# Editing a minibinder against a Bacteroidia prolyl oligopeptidase family serine peptidase

Target sequence: MLQNIHAYVSGSGHSDILWAYHAFNYNFLFPDHVRIMANQYKMGTSFSHNKALYCKNNPLYWIENVNAPVLLWTGTEDQNVTANHSMAFYNALRKNKKSVIALFYKGEGHSLQDKEAQFDLTTRVLDWFDYFLKEETGIEWIDKGMEKGDAQ

Starting binder sequence: HSFMAEIKVRIKNPSPEVKKLLRELEDAVREFNDASDPEDRERALRAIFRIVAEIVRELQDQGDLDGAIAVVRALWDFLSS

Predicted starting complex, target first:
Amino acid sequence: MLQNIHAYVSGSGHSDILWAYHAFNYNFLFPDHVRIMANQYKMGTSFSHNKALYCKNNPLYWIENVNAPVLLWTGTEDQNVTANHSMAFYNALRKNKKSVIALFYKGEGHSLQDKEAQFDLTTRVLDWFDYFLKEETGIEWIDKGMEKGDAQ
Amino acid sequence: HSFMAEIKVRIKNPSPEVKKLLRELEDAVREFNDASDPEDRERALRAIFRIVAEIVRELQDQGDLDGAIAVVRALWDFLSS
Repeated sequence: MLQNIHAYVSGSGHSDILWAYHAFNYNFLFPDHVRIMANQYKMGTSFSHNKALYCKNNPLYWIENVNAPVLLWTGTEDQNVTANHSMAFYNALRKNKKSVIALFYKGEGHSLQDKEAQFDLTTRVLDWFDYFLKEETGIEWIDKGMEKGDAQ
Repeated sequence: HSFMAEIKVRIKNPSPEVKKLLRELEDAVREFNDASDPEDRERALRAIFRIVAEIVRELQDQGDLDGAIAVVRALWDFLSS
């Protein structure tokens, strides 16, 4: 999905499938590998039986191939896909000198519930599309964020 | 089409404008999935982004922020599949 995209938006997603496979899901109170193998990611096999498949599907393994600007967002209290996934993805993109902006919604979980946070995120997603898909200039938070690559 | 439902969101009492845009989105996703040529695939993807932007803008204008965030989440789920 990252190839051939002029702009990318990632919200509360798993950045490291190997970590997600071995993690404990505190929202559902059980080991997370069930949803990695069968339900959500449909890997079809365990990590031990096909490590190459897990590497092939791990976003962190292919970070250098990201050539589109990336907007990341997450709630800081997300107990389903912890904010560490977005932080790891942000750090990996920055280390590889990729264009990335990260939005952290303090106190929010996996789904943004606060109306101000919901309005902020949806407005920023619209700005993101205007900037990269309509090639509009002068959207200050994007101009400054891309210049420095700072997390917001 | 239940596989296309990865973009399908539950919007309470969608307006006629939003219903029309949701149908257009469904069509664009189908075109994306059916595309075999990278250029056609990219064109379909740009259409998806444009239509999503229109839906989000409309829902914001109607004050349906739960709906707007649900559409943004659905787009992310689609892109990560």

All structures and binding outcomes here were predicted by computation, and none was measured.

## 1. L65->V

Binder L65, in helix 3, rested against target K115, Q118 and F119. With the starting design as the parent sequence, the predicted outcome for L65->V was a large loss. The mutant could not be placed reliably on the target. Shorter, beta-branched valine may have lacked the reach to cover this patch.

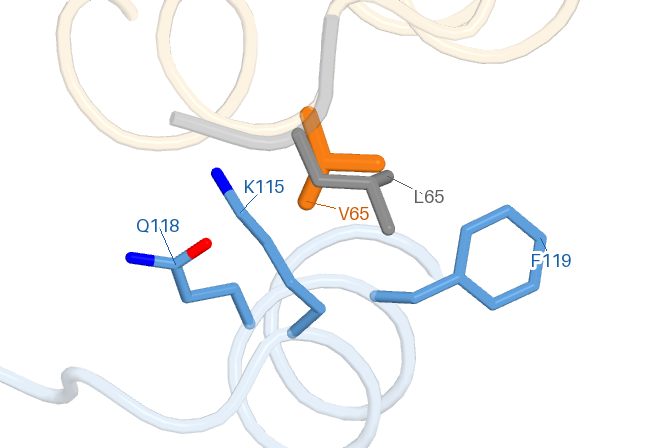
L65->V beside target K115, Q118 and F119, with the old side chain gray, the new one orange and target residues blue. In every panel, a dashed line is a polar contact in that particular model; the text counts only contacts that most of the models share.

## 2. F3->L, L45->Q, R46->K, R57->Y

Binder F3, in a loop, had no consistent contact. In helix 2, L45 touched target I5, R46 touched target H6, and R57 lay against target L126 near the like-charged K134. Together the edits were expected to leave affinity about intact, and were not kept. The pose shifted: Q45 let go of target I5, K46 only grazed target L133, and Y57 stayed on target L126. Contacts gained elsewhere may have offset those lost.

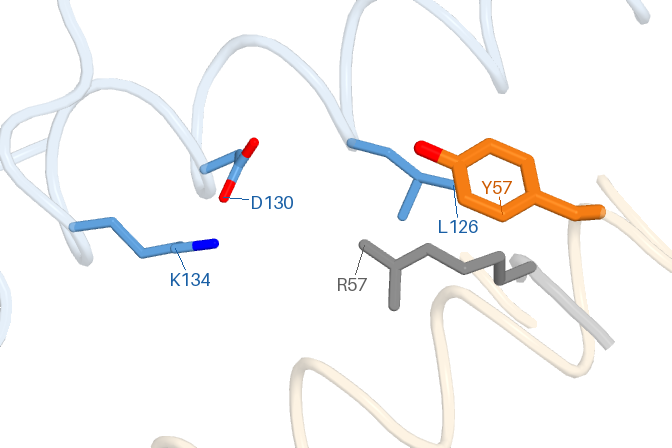
R57->Y with target L126, D130 and K134.

## 3. D66->L

Binder D66, in helix 3, formed a salt bridge with target K115 and a hydrogen bond to target Q118. Introducing D66->L lowered predicted binding. Leucine only brushed target Q118, and losing the charged and polar pairings was the likely cost.

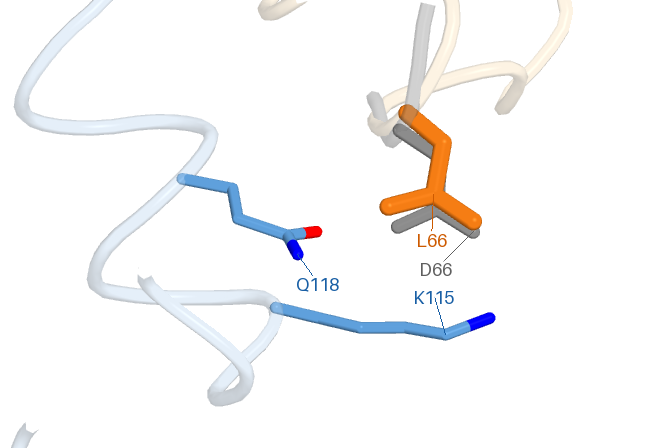
D66->L with target K115 and Q118.

## 4. L65->F

This edit put an aromatic ring where binder L65 met target K115, Q118 and F119. Modelled binding suffered. Phenylalanine reached the same residues, but binder W76 lost target G11 and G13, and binder E42 lost its hydrogen bond to target H6. The bulkier ring may have seated the binder less well.

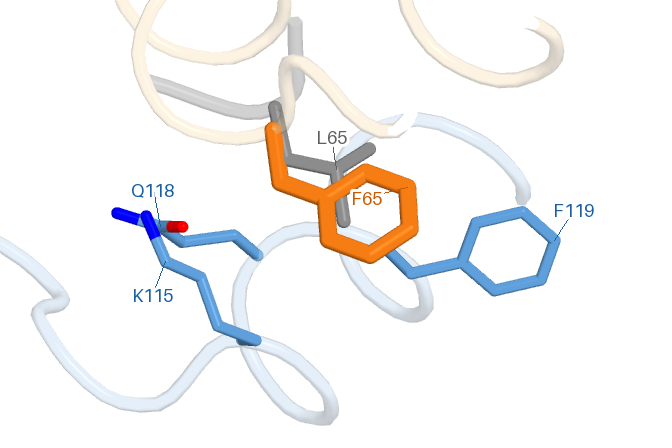
L65->F with target K115, Q118 and F119.

## 5. E42->M, L45->E, L65->I, R73->E

Binder E42 hydrogen-bonded to target H6, L45 touched target I5, and L65 covered target K115, Q118 and F119. Binder R73, in helix 3, lay on target W73 and hydrogen-bonded to the backbone of target H110. The mutant was predicted to perform far worse than the parent sequence, and had no dependable pose. Beta-branching at 65 and charge reversal at 73 were plausible but unseparated causes.

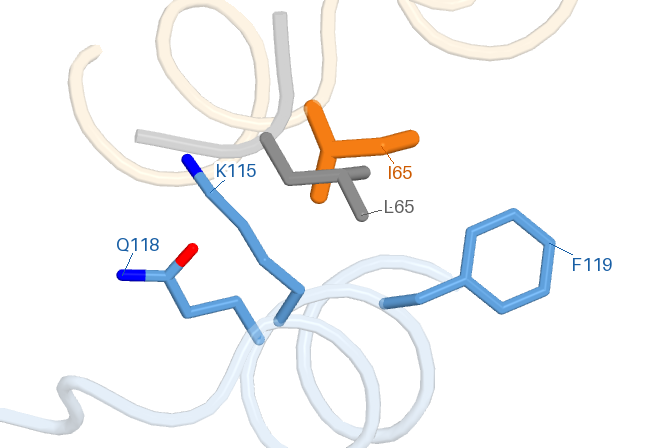
L65->I with target K115, Q118 and F119.

## 6. R57->K, A68->N, R73->Y, L75->H

Binder R57 touched target L126. In helix 3, A68 sat against target T122, R73 met target W73 and H110, and L75 touched target F129. With these edits, binding dropped sharply in the model. No trustworthy pose emerged. Polar groups at the snug, nonpolar positions 68 and 75 may have contributed, though no edit was isolated.

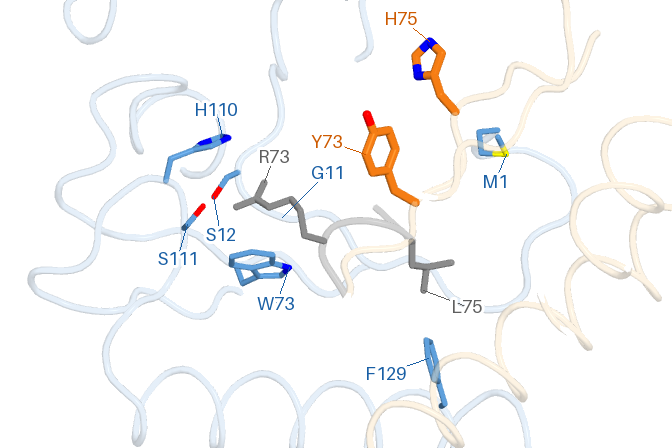
R73->Y and L75->H overlaid on the parent's pose, with target M1, G11, S12, W73, H110, S111 and F129.

## 7. F49->I

Binder F49, in helix 2, contacted target I5, F129 and L133. The computed outcome for F49->I was a wash, so the parent sequence stayed. Isoleucine kept target F129 and L133 but not I5, and binder E42 lost its hydrogen bond to target H6. Neither that bond nor the ring seemed essential.

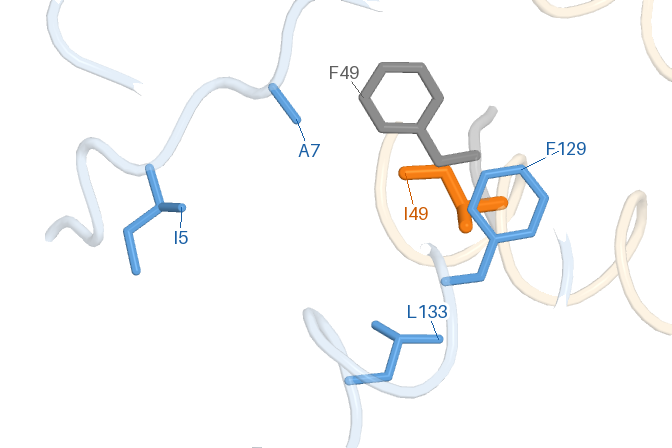
F49->I with target I5, A7, F129 and L133.

## 8. D66->H

Histidine replaced binder D66, the partner of target K115 and Q118. The edit was expected to lower affinity. Although polar, histidine made neither the salt bridge nor the hydrogen bond and only skimmed target Q118. Together with the leucine result, this suggested that the carboxylate mattered.

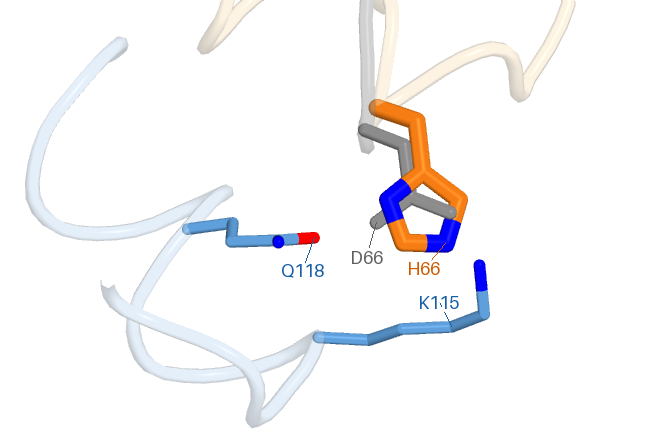
D66->H with target K115 and Q118.

## 9. F78->Q

Binder F78, in helix 3, had no lasting contact with the target. Introducing F78->Q reduced predicted binding. Glutamine had none either, and binder E42 lost its hydrogen bond to target H6, as it had in neutral mutants. The contacts did not explain this result.

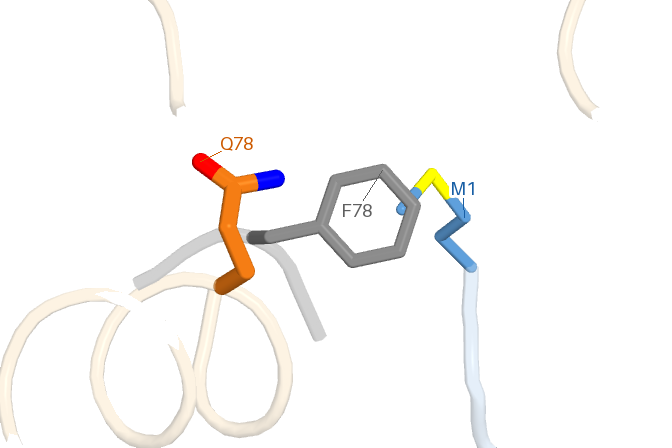
F78->Q near target M1, with the old binder overlaid on the new pose.

## 10. I69->V

Binder I69, in helix 3, leaned on target Q118 and L121. With I69->V, modelled binding improved, and the mutant became the parent sequence. Valine kept target Q118 but gave up L121. No new contact explained the gain, though the smaller side chain may have eased crowding.

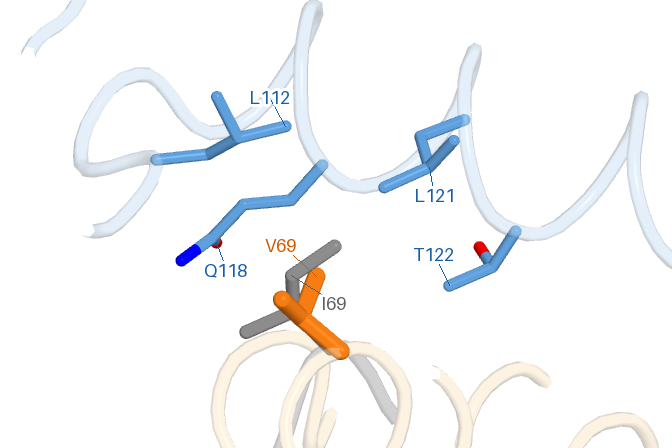
I69->V with target L112, Q118, L121 and T122.

## 11. A53->S, V56->L, Q60->R, V72->I

In binder helix 2, A53 grazed target L126 and F129, V56 touched target T122 and L126, and Q60 lay on target F119 while hydrogen-bonding to T122 and T123. Binder V72, in helix 3, touched target V125. The mutant was predicted to outperform the parent sequence and replaced it, carrying all four edits forward.

S53 remained marginal, and L56 kept only target L126. R60 lay across target F119, T122 and L126 and still bonded to T123, while I72 reached target W73, L121, T122 and V125. Fuller packing probably helped, but no single edit could be credited.

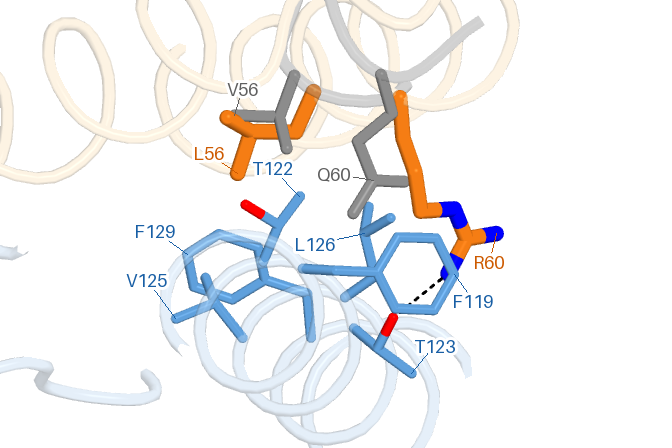
Q60->R and V56->L with target F119, T122, T123, V125, L126 and F129.

## 12. I72->Q

Binder I72 nestled among target W73, L121, T122 and V125. When glutamine was tried there, computed binding fell steeply. The mutant had no reliable placement, probably because this largely hydrophobic pocket could not repay the cost of stripping water from an amide.

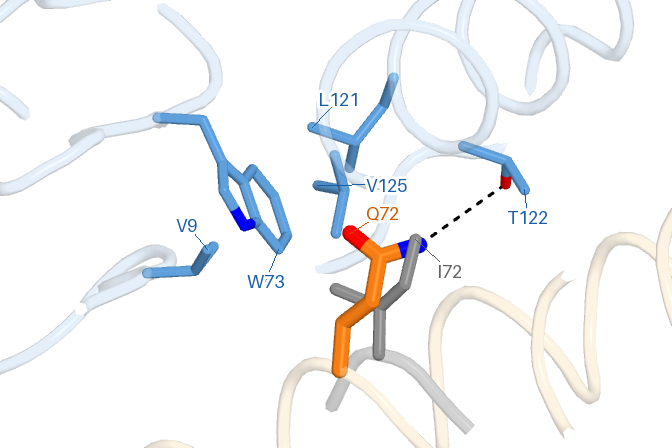
I72->Q with target V9, W73, L121, T122 and V125.

## 13. E42->N, L45->M, L65->F, R73->D

In this parent sequence, binder E42 only grazed target H6 and L45 had no stable contact. L65 covered target K115, Q118 and F119, and R73 bonded to the target H110 backbone. The predicted outcome was a large loss.

N42 gained target N4, M45 gained target L2 and I5, and F65 kept leucine's partners. D73, unable to donate a side-chain hydrogen bond, merely brushed target W73 and S111. That change may have added to the penalty already seen for L65->F alone.

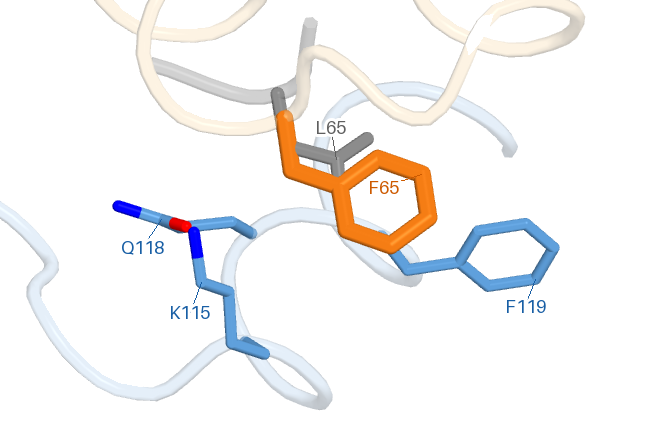
L65->F with target K115, Q118 and F119.

## 14. F49->Q

Binder F49 now touched target F129 and L133. F49->Q was expected to leave affinity essentially unchanged, and was not adopted. Glutamine kept target L133 and hydrogen-bonded to the backbone of target A7, which may have compensated for losing F129. As with isoleucine, the position appeared tolerant.

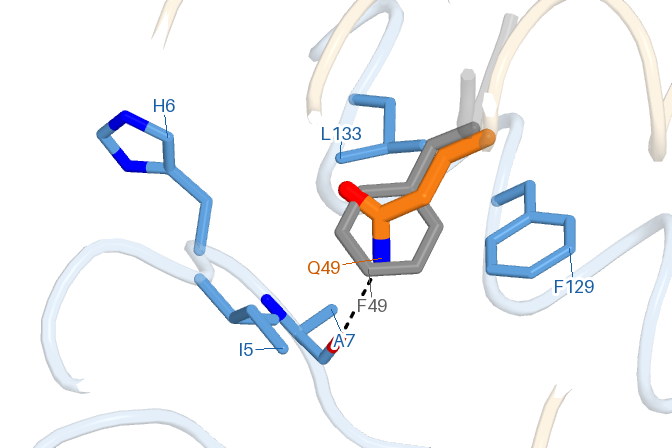
F49->Q with target I5, H6, A7, F129 and L133.

## 15. E42->H, L45->R, R57->V, V69->D

Binder E42 skimmed target H6, L45 had no regular partner, and V69 touched target Q118. Binder R57 lay on target L126 and now formed a salt bridge with target D130. Introducing these edits greatly lowered predicted binding.

The pose moved, and H42 and R45 made little or no contact. V57 kept target L126 without the salt bridge, while D69 only grazed target L112, Q118 and L121. An acid beside those leucines and the missing bridge were both possible causes.

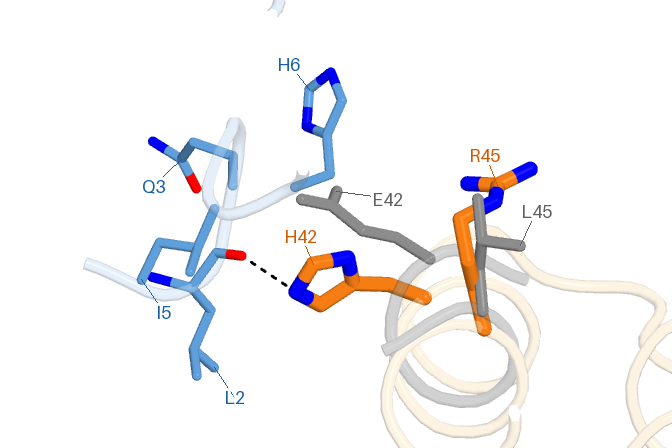
E42->H and L45->R with target L2, Q3, I5 and H6.

## 16. W76->A

Binder W76, in helix 3, by now rested only on target S10. With W76->A, modelled binding improved, making this mutant the parent sequence. Alanine contacted target V9 and W73, and binder F32 in helix 1 gained target L2. Removing the large indole probably let the helix settle closer to the target's strands.

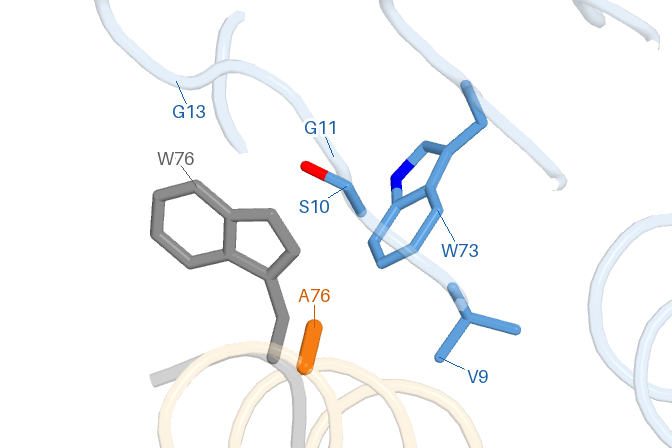
W76->A with target V9, S10, G11, G13 and W73.

## 17. F49->M, V52->S, L65->H, L75->R

Binder F49 touched target F129 and L133, and nearby V52 brushed target F129. L65 covered target K115, Q118 and F119, while L75 met target V9 and F129. The mutant was predicted to perform far worse than the parent sequence.

M49 and H65 kept the same partners, but S52 lost contact and R75 lost target V9. Binder L45 and L79 also released target I5 and Y8, respectively. Charge at 75 and a polar ring at 65 may both have suited these leucine sites poorly.

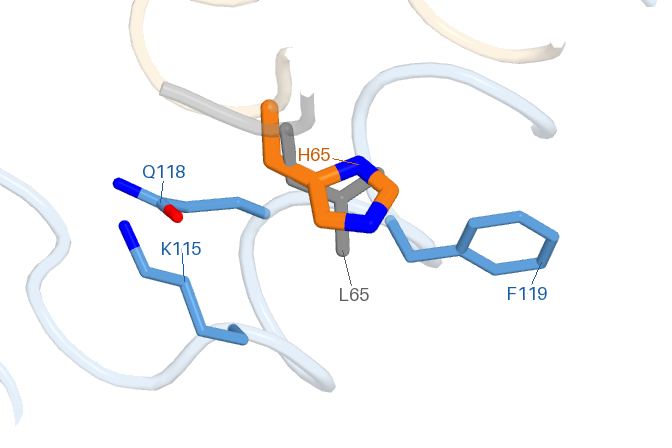
L65->H with target K115, Q118 and F119.

## 18. A68->I

Binder A68 sat directly against target T122. When isoleucine was tried, binding plunged in the model. No credible pose was found. There was probably little room beyond a methyl group, which would also fit the earlier mutant containing A68->N.

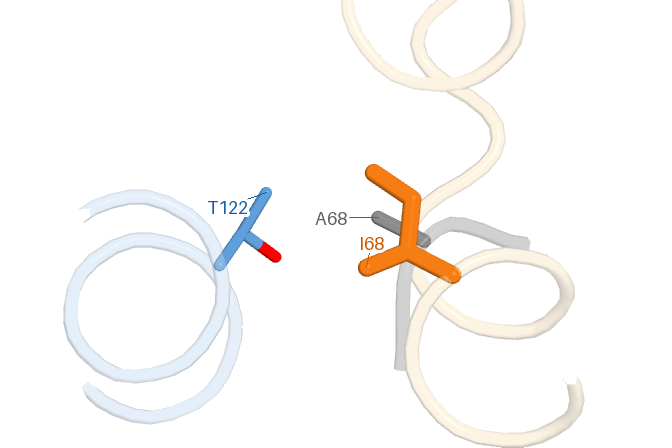
A68->I with target T122.

## 19. E42->D

Binder E42, in helix 2, now touched target N4 and hydrogen-bonded to target H6. The computed outcome for E42->D was about even, so the parent sequence was retained. The shorter aspartate only brushed those residues, again suggesting that this hydrogen bond contributed little.

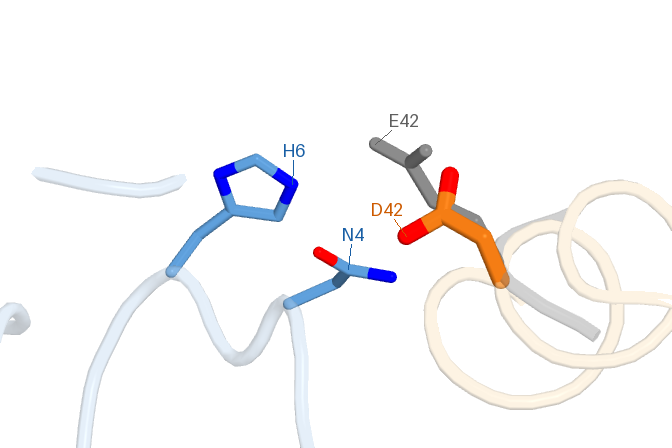
E42->D with target N4 and H6.

## The final design and what the target wants

The best design was mutant 16, carrying A53->S, V56->L, Q60->R, I69->V, V72->I and W76->A. It had a confidently modelled interface and was predicted to bind far better than the starting design.

Final binder sequence: HSFMAEIKVRIKNPSPEVKKLLRELEDAVREFNDASDPEDRERALRAIFRIVSEILRELRDQGDLDGAVAVIRALADFLSS

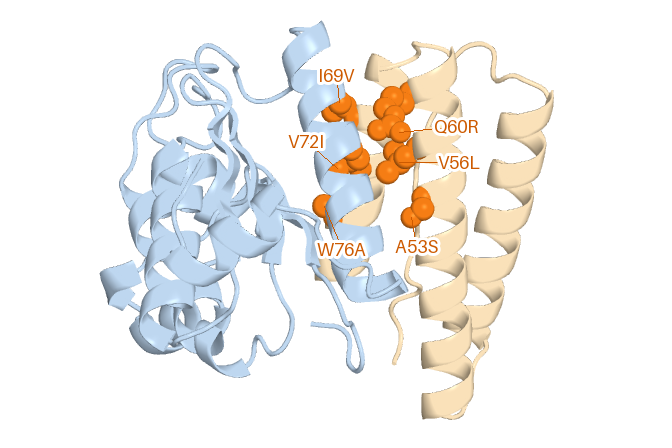
The whole final complex, with the target pale blue, the binder pale orange and side chains that differ from the start as orange spheres.

The predictions favored a closely fitted binder helix 3 as the core of the interface. They preferred leucine at 65 against target K115, Q118 and F119, and aspartate at 66 for target K115 and Q118. Position 72 suited a hydrophobic side chain such as isoleucine, between target W73, L121, T122 and V125. Smaller side chains did better at the other close contacts: alanine at 68 and 76, and valine at 69.

Support for binder L56, R57, R60, R73 and L75 came only from combined edits and contacts. L56 and L75 covered hydrophobic target residues, while the arginines supplied a salt bridge or hydrogen bonds. Binder positions 42 and 49 tolerated the single edits tried.

The predictions argued against replacing binder L65, removing the acid at 66, enlarging 68, putting a polar group at 72 or keeping tryptophan at 76. They also favored retaining binder F78, although it made no steady contact with the target.